# Mutating an antibody Fv against ThiS

The target is the thiamine biosynthesis protein ThiS from Chloroflexota.

Target sequence: MISLKVNGKIQEIQEGKTIYELIIGYGLTTKYLAVAHNGEIIDSNQFNTITLSDGDNLEIVQPVGGG

Starting Fv, numbered sequentially along each chain: VH: QVQLVQSGAEVKKPGSSVKVSCKASGGSISDLYISWVRQAPGQGLEWMGWIFHYIALENYAQKFQGRVIITADESSNTAYMELNSLKSEDTAVYYCAKMMMIRPSPNSEQYVLVLDIWGQGTMVTVSS VL: DIVLTQTPLSLPVSLGDQASISCRSSQSLVDDDGNTLLHWYLQKPGQSPKLLIYKASNRASGVPDRFSGSGSGTDFTLKISRVEAEDLGVYFCSQLDYTTPPTFGAGTKLELK

Predicted starting complex, target first:
Amino acid sequence: MISLKVNGKIQEIQEGKTIYELIIGYGLTTKYLAVAHNGEIIDSNQFNTITLSDGDNLEIVQPVGGG
Amino acid sequence: QVQLVQSGAEVKKPGSSVKVSCKASGGSISDLYISWVRQAPGQGLEWMGWIFHYIALENYAQKFQGRVIITADESSNTAYMELNSLKSEDTAVYYCAKMMMIRPSPNSEQYVLVLDIWGQGTMVTVSS
Amino acid sequence: DIVLTQTPLSLPVSLGDQASISCRSSQSLVDDDGNTLLHWYLQKPGQSPKLLIYKASNRASGVPDRFSGSGSGTDFTLKISRVEAEDLGVYFCSQLDYTTPPTFGAGTKLELK
């Protein structure tokens, strides 16, 4: 288990998960999401290549579409 | 089984604010996607926004951006919708509703969303 | 926004009749995985909406088999094979997706002649 922040809230997740796997686990689509990983904007094609680490900070927003 | 119970009817003057509550039972409010939908008398349904409190994710319909605030309080297991700067056109029944997320197949990369459990509704009347 | 257009707006029937309600979408409601994102609700007088059909054709739990939904793309139909008194009310189609704001049809009132 690792601990990270998502939109300022502490989350406990299994080791080895990617950003993509986390997003899907919340029931979100990867379309029209903006994601910052430790302050860096991540292109959607990188979501499944970045493995989450203990102490990571994610910011997830939907800038268009779903309201 | 999740149930949603809303606060009672309110009568408000133009320019004031209203805060409608939606208390969940049979599940934690933090684990639910809660939408707010309104229905003006004799009219159809209009989506206002939703919240997923677990990750502090919120979305608002463009029409209501800047006037609506959707929140949740985990300790009371209650979601709230606050609508500011009320106008007579805001007279409506306001519903909270839980989203059900359906994974159509094991290989699906996204869920199908539908509003399956609705609160009983809260009548808000705006008149001078 | 996706506009859903229902016809008719009022549908007078006799008990035992077959009823048919149409919903047309301004754009395709098929997602990237091929799922149809069109749902139907029934709002009985004085009640909140209740889910009736999801994904165009799947009955929600407890919904009688006299209700059936069909269609794909932009044209959808809800049918009631034998109208019963408990079926009276307003029927709404809806679409709900992450990529667009959720929208609803204006409703079809199923009422006795």
């Amino acid at each position: 288990m690792i601990s990270l922040k998502v939109n300022g809230k502490i989350q406990e997740i299994q080791e080895g998960k990617t950003i993509y796997e986390l997003i899907i686990g919340y029931g979100l689509t990867t379309k029209y999401l903006a994601v910052a990983h430790n302050g860096e904007i991540i292109d959607s094609n990188q979501f499944n290549t970045i493995t989450l680490s203990d102490g990571d900070n994610l910011e997830i927003v939907q800038p268009v579409g779903g309201g | 089984q999740v149930q949603l119970v809303q606060s009672g009817a309110e009568v408000k003057k133009p320019g004031s604010s209203v805060k409608v509550s939606c208390k969940a039972s049979g599940g934690s409010i933090s684990d639910l996607y809660i939408s707010w939908v309104r229905q003006a008398p004799g009219q159809g349904l209009e989506w206002m926004g939703w919240i997923f409190h677990y990750i502090a994710l919120e979305n608002y319909a463009q029409k209501f951006q800047g006037r609506v605030i959707i929140t949740a309080d985990e300790s009371s297991n209650t979601a709230y919708m606050e609508l500011n700067s009320l106008k007579s056109e805001d007279t409506a029944v306001y519903y909270c509703a839980k989203m059900m997320m359906i994974r159509p197949s094991p290989n699906s990369e996204q869920y199908v969303l539908v509003l399956d459990i609705w609160g009983q509704g809260t009548m808000v009347t705006v008149s001078s | 926004d996706i506009v859903l257009t229902q016809t008719p707006l009022s549908l007078p029937v006799s008990l035992g009749d077959q009823a048919s309600i149409s919903c047309r979408s301004s754009q395709s409601l098929v997602d990237d995985d091929g799922n149809t994102l069109l749902h139907w609700y029934l709002q009985k007088p004085g009640q909140s909406p209740k889910l009736l059909i999801y994904k165009a054709s799947n009955r929600a739990s407890g919904v009688p088999d006299r209700f059936s939904g069909s269609g794909s793309g932009t044209d959808f139909t809800l049918k009631i094979s034998r109208v019963e008194a408990e079926d009276l009310g307003v029927y709404f189609c809806s679409q709900l997706d992450y990529t667009t704001p959720p929208t609803f049809g204006a409703g079809t009132k199923l009422e006795l002649k």

All structures and effects described here are computed, not measured by experiment.

## VL L96N

The first candidate changes VL L96, a CDR-L3 residue with no consistent target contact, to asparagine. In silico, L96N should greatly raise affinity, and it becomes the baseline.

N96 only grazes target G67, but its surroundings engage the target's glycine-rich tail. VH N59 hydrogen-bonds to the G66 backbone, VL D97 forms a backbone hydrogen bond with G67, and VL P102 rests against G67. The benefit is probably indirect, with the smaller, polar residue letting the tail settle between VH and VL.

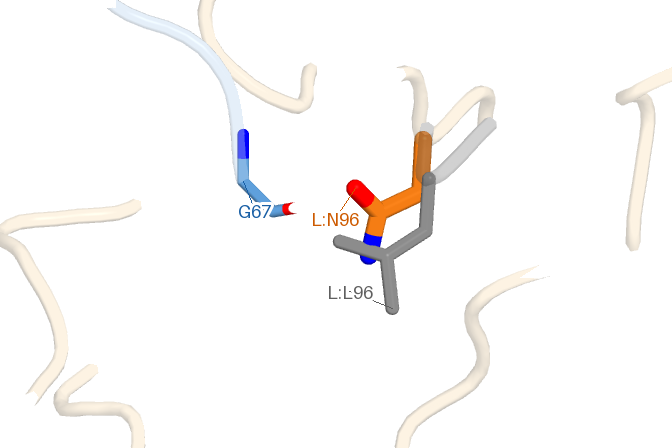
VL L96N beside target G67, with the old side chain gray, the new one orange and the target blue. Dashes in these pictures mark polar contacts in a single prediction; the description keeps to bonds found in a majority of the models.

## VL Y98Q

VL Y98, in CDR-L3, lies against target T29 and Y32 and hydrogen-bonds to the backbones of G27 and G66. As a variant of the baseline, Y98Q is predicted to be a much weaker binder and is dropped.

Glutamine touches T29 and bonds to its backbone but gives up the other contacts, and VL D97 releases target G67. A flexible amide apparently cannot replace the ring's broad surface.

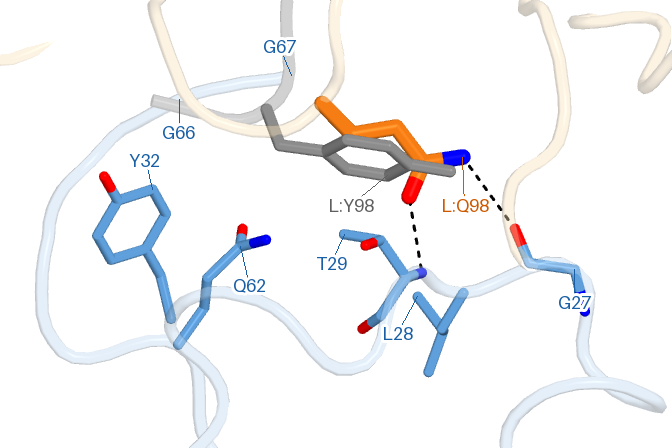
VL Y98Q with target G27, T29, Y32, G66 and nearby residues.

## VL D97E

VL D97, also in CDR-L3, shares a backbone hydrogen bond with target G67. The predicted affinity of D97E shows a steep decline from the baseline, which stays in place.

E97 makes no lasting contact, VH W47 leaves target G67, and VL Y98 loses its bond to target G27. Since the charge is unchanged, aspartate's shorter shape may be what positions the loop.

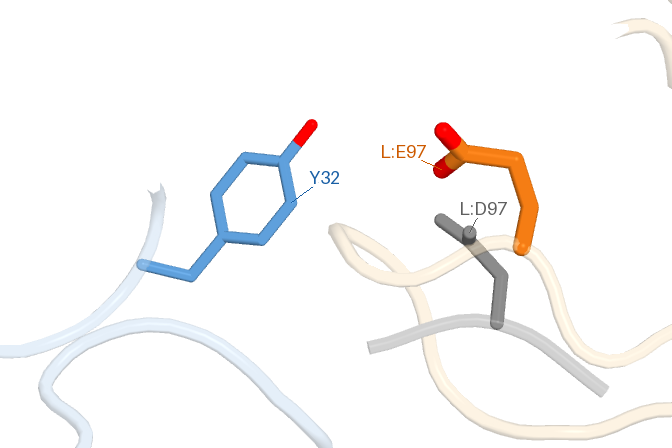
VL D97E near target Y32.

## VH Y111D

In CDR-H3, VH Y111 covers target I24 and G27 and hydrogen-bonds to the I24 backbone. Swapped into the baseline, Y111D is expected to impair binding severely and is discarded.

Aspartate merely brushes target G27 and L28, and contacts with V64 and G67 in the tail disappear. A short, charged side chain is probably a poor cover for this largely nonpolar patch.

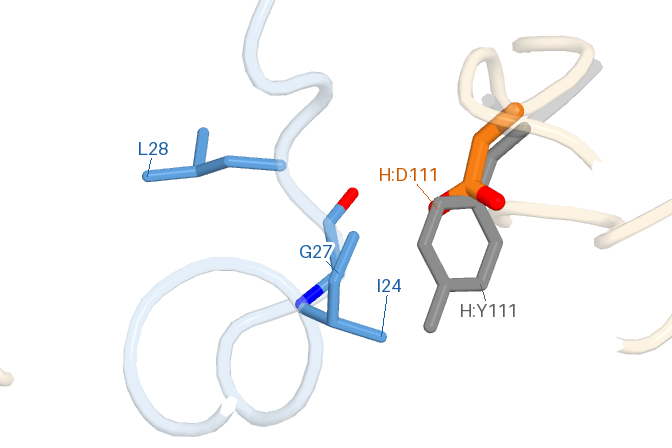
VH Y111D with target I24, G27 and L28.

## VL D97T

This candidate puts threonine in place of VL D97, the backbone partner of target G67. Introduced into this binder, D97T is a major predicted setback and is not kept.

The G67 bond disappears again, and VH W50 loses its hold on target G66 and G67. Neither a longer acid nor a branched, neutral residue substitutes, suggesting that aspartate supports a particular loop conformation.

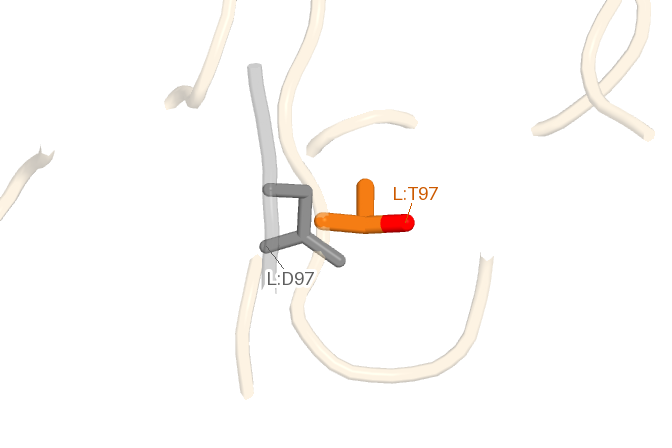
VL D97T, with no target residue close enough to be drawn.

## VH Y33H

VH Y33, in CDR-H1, hydrogen-bonds to the backbone of target Y26 and touches L28. On this prediction, Y33H would leave binding about the same, so the baseline retains tyrosine.

Histidine preserves the bond and touches target G27, while VH W50 and Y111 pick up L28. Some tail contacts are lost, so gains and losses may cancel.

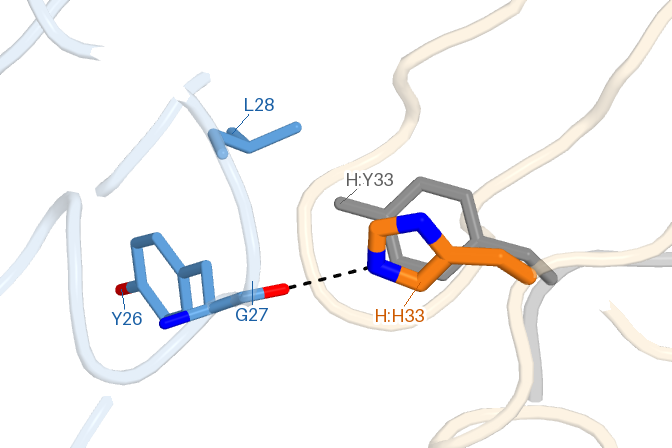
VH Y33H with target Y26, G27 and L28.

## VH Q110E

VH Q110, in CDR-H3, touches target T29 and hydrogen-bonds to K31. In silico, Q110E should sharply lower affinity, and it is set aside.

Glutamate forms a salt bridge with K31 but leaves T29, and VL Y98 loses its backbone bond with target G66. K31 already pairs with VL D32 in the starting design, so another acid may add little while costing more to strip of water.

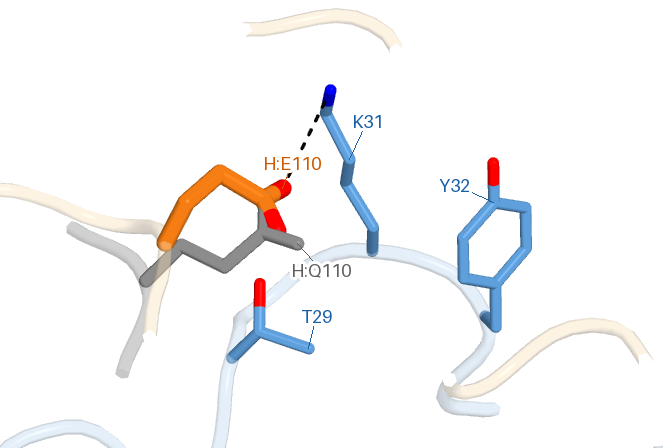
VH Q110E with target T29, K31 and Y32.

## VL P101V

VL P101, in CDR-L3, lightly touches target G65 and G66. The P101V variant is modelled as a far weaker binder than the baseline and goes no further.

Valine has no persistent target contact, and VH W47 and W50 both lose target G67. Proline restricts its own backbone, and that rigidity probably helps shape the tail's binding site.

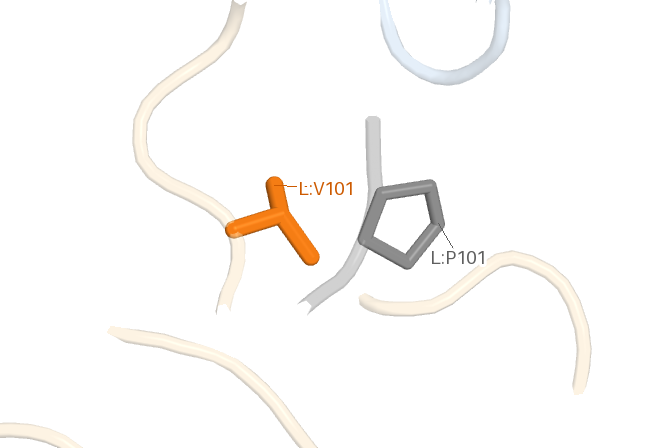
VL P101V, with the old binder laid onto the new pose and no target residue near enough to draw.

## VL Y98L

Leucine now replaces VL Y98, which reaches target G27, T29, Y32 and G66. Predicted affinity for Y98L falls far below that of the baseline, which is retained.

The complex cannot be modelled reliably, so leucine's contacts are unknown. Taken with Y98Q, the result tentatively suggests that neither polarity nor hydrophobicity alone replaces tyrosine.

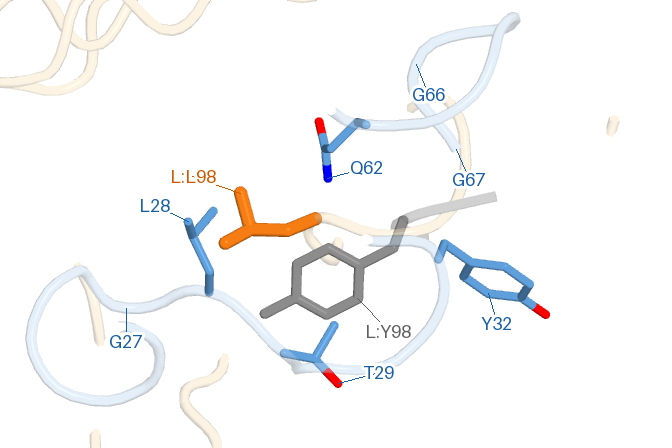
VL Y98L with target G27, T29, Y32, G66 and nearby residues.

## VH Y54R

VH Y54, in CDR-H2, lies against target Q11 and Y26 and hydrogen-bonds to Q11 through both backbone and side chain. Placed in the baseline, Y54R is predicted to boost binding, and it is carried forward with VL L96N.

Arginine keeps the backbone bond and the packing with Q11 but loses the side-chain bond and the Y26 contact. These contacts do not explain the gain.

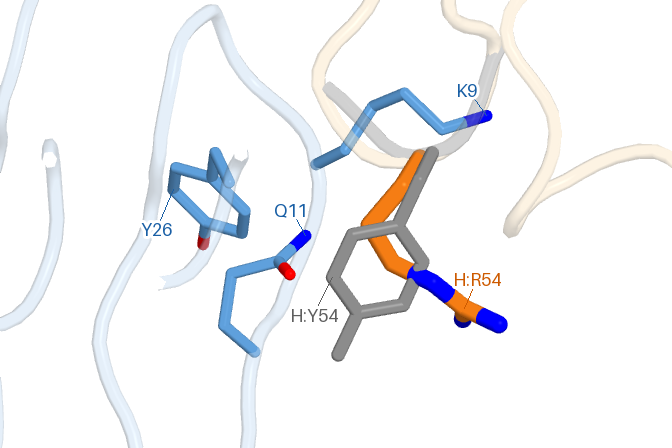
VH Y54R with target K9, Q11 and Y26.

## VH M101K

VH M101, in CDR-H3, makes only glancing contact with target G27. In this binder, M101K is a computed improvement for binding and joins the baseline.

Lysine hydrogen-bonds to the G27 backbone, and VH R54 now meets target Y26, although VH Y111 loses its bond to target I24. Lysine has a reach similar to methionine's but ends in a charged donor, which probably suits the exposed carbonyl just past the target's helix.

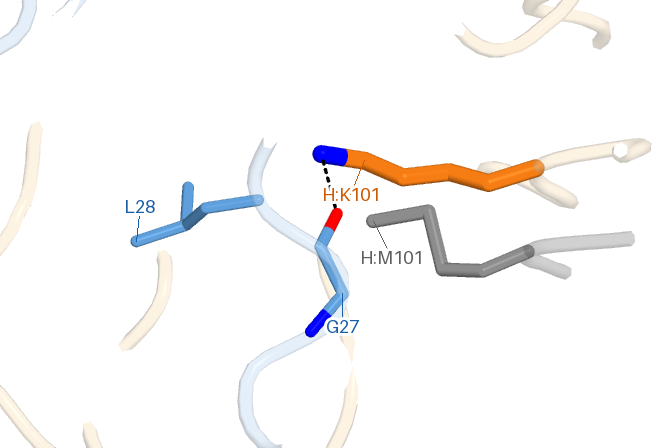
VH M101K with target G27 and L28.

## VH R54Y

VH R54 now contacts target Q11 and Y26, and this mutation restores the original tyrosine. On this prediction, R54Y would make binding weaker, so arginine stays.

Tyrosine regains its side-chain bond to Q11 and VH Y111 recovers its bond to target I24, while VH N59 leaves target G65. Arginine is thus favored with or without VH K101, and added hydrogen bonds do not guarantee a better prediction.

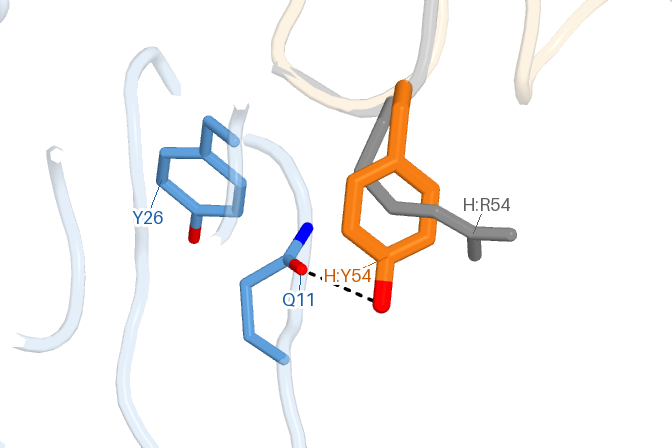
VH R54Y with target Q11 and Y26.

## VH L57N

VH L57, in CDR-H2, nestles against target L28 and V61. In silico, L57N should reduce affinity drastically, and the baseline stands.

Asparagine instead hydrogen-bonds to target Q62, and the binding pose shifts. VH Y33 trades target Y26 for Q62 and G67, while VH W47 and W50 lose their contacts with G66. Leucine's hydrophobic fit probably keeps the interface in register.

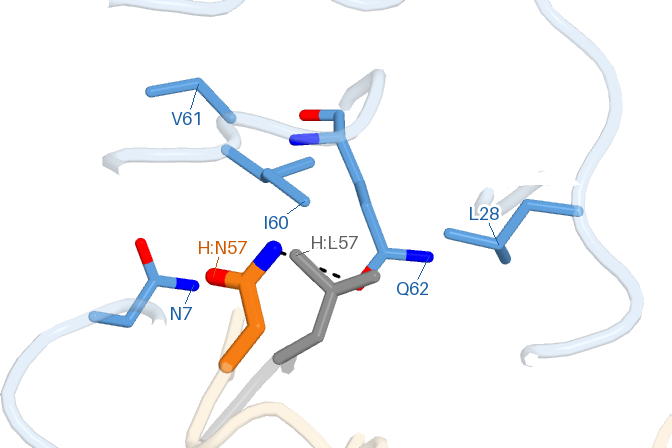
VH L57N with target L28, V61, Q62 and nearby residues.

## VH I55W

VH I55, in CDR-H2, sits against target V6 and Y26, with its backbone hydrogen-bonded to N7. Relative to the baseline, I55W is expected to be a much weaker binder and is left out.

Tryptophan keeps those contacts and extends to target L22, I23, L28 and I60. However, VH W50 loses its contacts with target G66 and G67, and VH N59 its bond to V64. The bulky ring may fill this site at the expense of the fit around the tail.

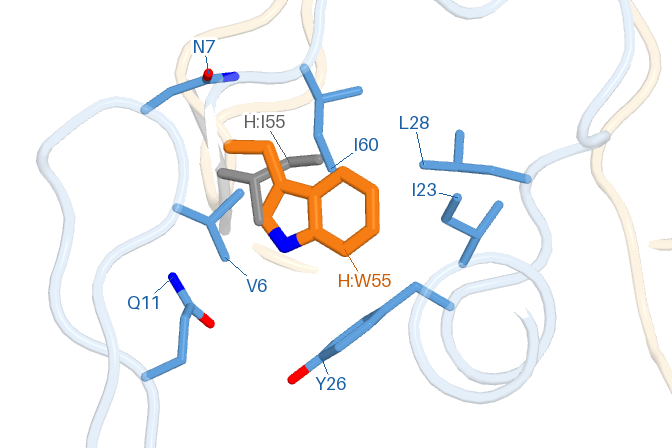
VH I55W with target V6, I23, Y26, L28, I60 and nearby residues.

## VH R54P

Here proline replaces VH R54, the neighbor of target Q11 and Y26. The computed affinity of R54P marks a large decline from the baseline, so arginine remains.

The backbone bond to Q11 survives, but this position no longer packs against either residue, and VH H53 loses its backbone bond to target K9. Proline probably lacks the reach of arginine or tyrosine and may also distort CDR-H2.

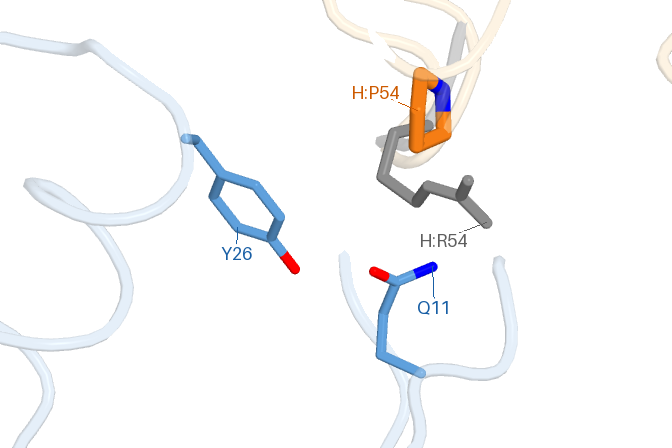
VH R54P with target Q11 and Y26.

## VH M99W

VH M99, in CDR-H3, rests against target G67. Substituted into the baseline, M99W is predicted to impair binding heavily and is not adopted.

Tryptophan only skims G66 and G67. VH L113 gains contact with G67, but VH W47 loses G66 and VH N59 loses V64 and G65. The rigid ring probably crowds a space that flexible methionine shares with the tail.

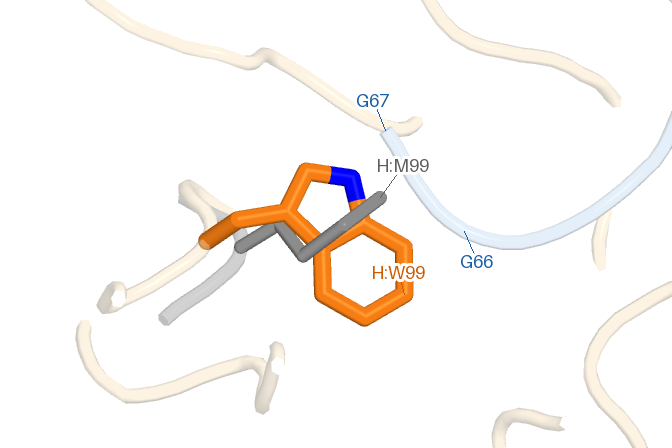
VH M99W with target G66 and G67.

## VH Y111L

In the current baseline, VH Y111 lies across target G27 and L28. Introduced here, Y111L is modelled as a serious setback for binding and is dropped.

Leucine exchanges that packing for a backbone bond with G27, and VL D33 gains a salt bridge to target K31. VH W50 and N59 again lose tail contacts. Since aspartate also fares poorly, a flat ring seems to matter more than hydrophobicity alone.

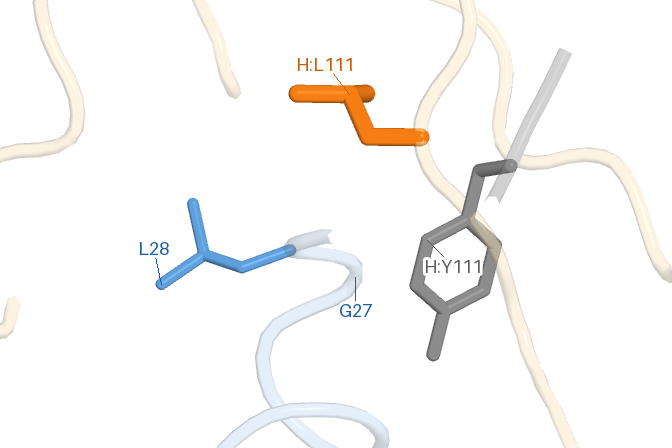
VH Y111L with target G27 and L28, the old binder laid onto the new pose.

## The resulting design

The best design is VL L96N + VH Y54R + VH M101K. It is predicted to bind far better than the starting Fv, and its interface is modelled with confidence.

Final sequence: VH: QVQLVQSGAEVKKPGSSVKVSCKASGGSISDLYISWVRQAPGQGLEWMGWIFHRIALENYAQKFQGRVIITADESSNTAYMELNSLKSEDTAVYYCAKMMKIRPSPNSEQYVLVLDIWGQGTMVTVSS VL: DIVLTQTPLSLPVSLGDQASISCRSSQSLVDDDGNTLLHWYLQKPGQSPKLLIYKASNRASGVPDRFSGSGSGTDFTLKISRVEAEDLGVYFCSQNDYTTPPTFGAGTKLELK

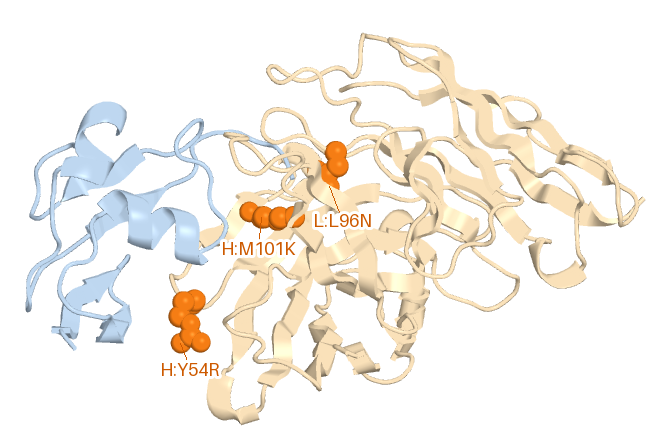
The whole final complex, with the target pale blue, the binder pale orange and the mutated side chains as orange spheres.

## What ThiS wants from a binder

The predictions favor a close fit around the target's tail, V64 to G67. Glycines have no side chains to grip, so VH W50 and N59 and VL D97 and Y98 bond to the tail's backbone, while VH W47 and M99 and VL P102 line the site. Asparagine at VL 96, aspartate at VL 97 and proline at VL 101 appear to support this arrangement.

Against target V6, Y26, L28 and V61, the predictions favor medium-sized hydrophobic residues at VH 55 and 57. The surface from target G27 to Y32 suits tyrosines at VH 111 and VL 98, lysine at VH 101 and neutral glutamine at VH 110. Arginine is preferred at VH 54, beside target Q11, and either tyrosine or histidine serves at VH 33.

They disfavor tryptophan at VH 55 or 99, asparagine at VH 57, proline at VH 54, an acid at VH 110, and loss of the ring at VH 111 or VL 98. Most of these mutations also disturb the tail, so any new local contact should be weighed against what is lost there.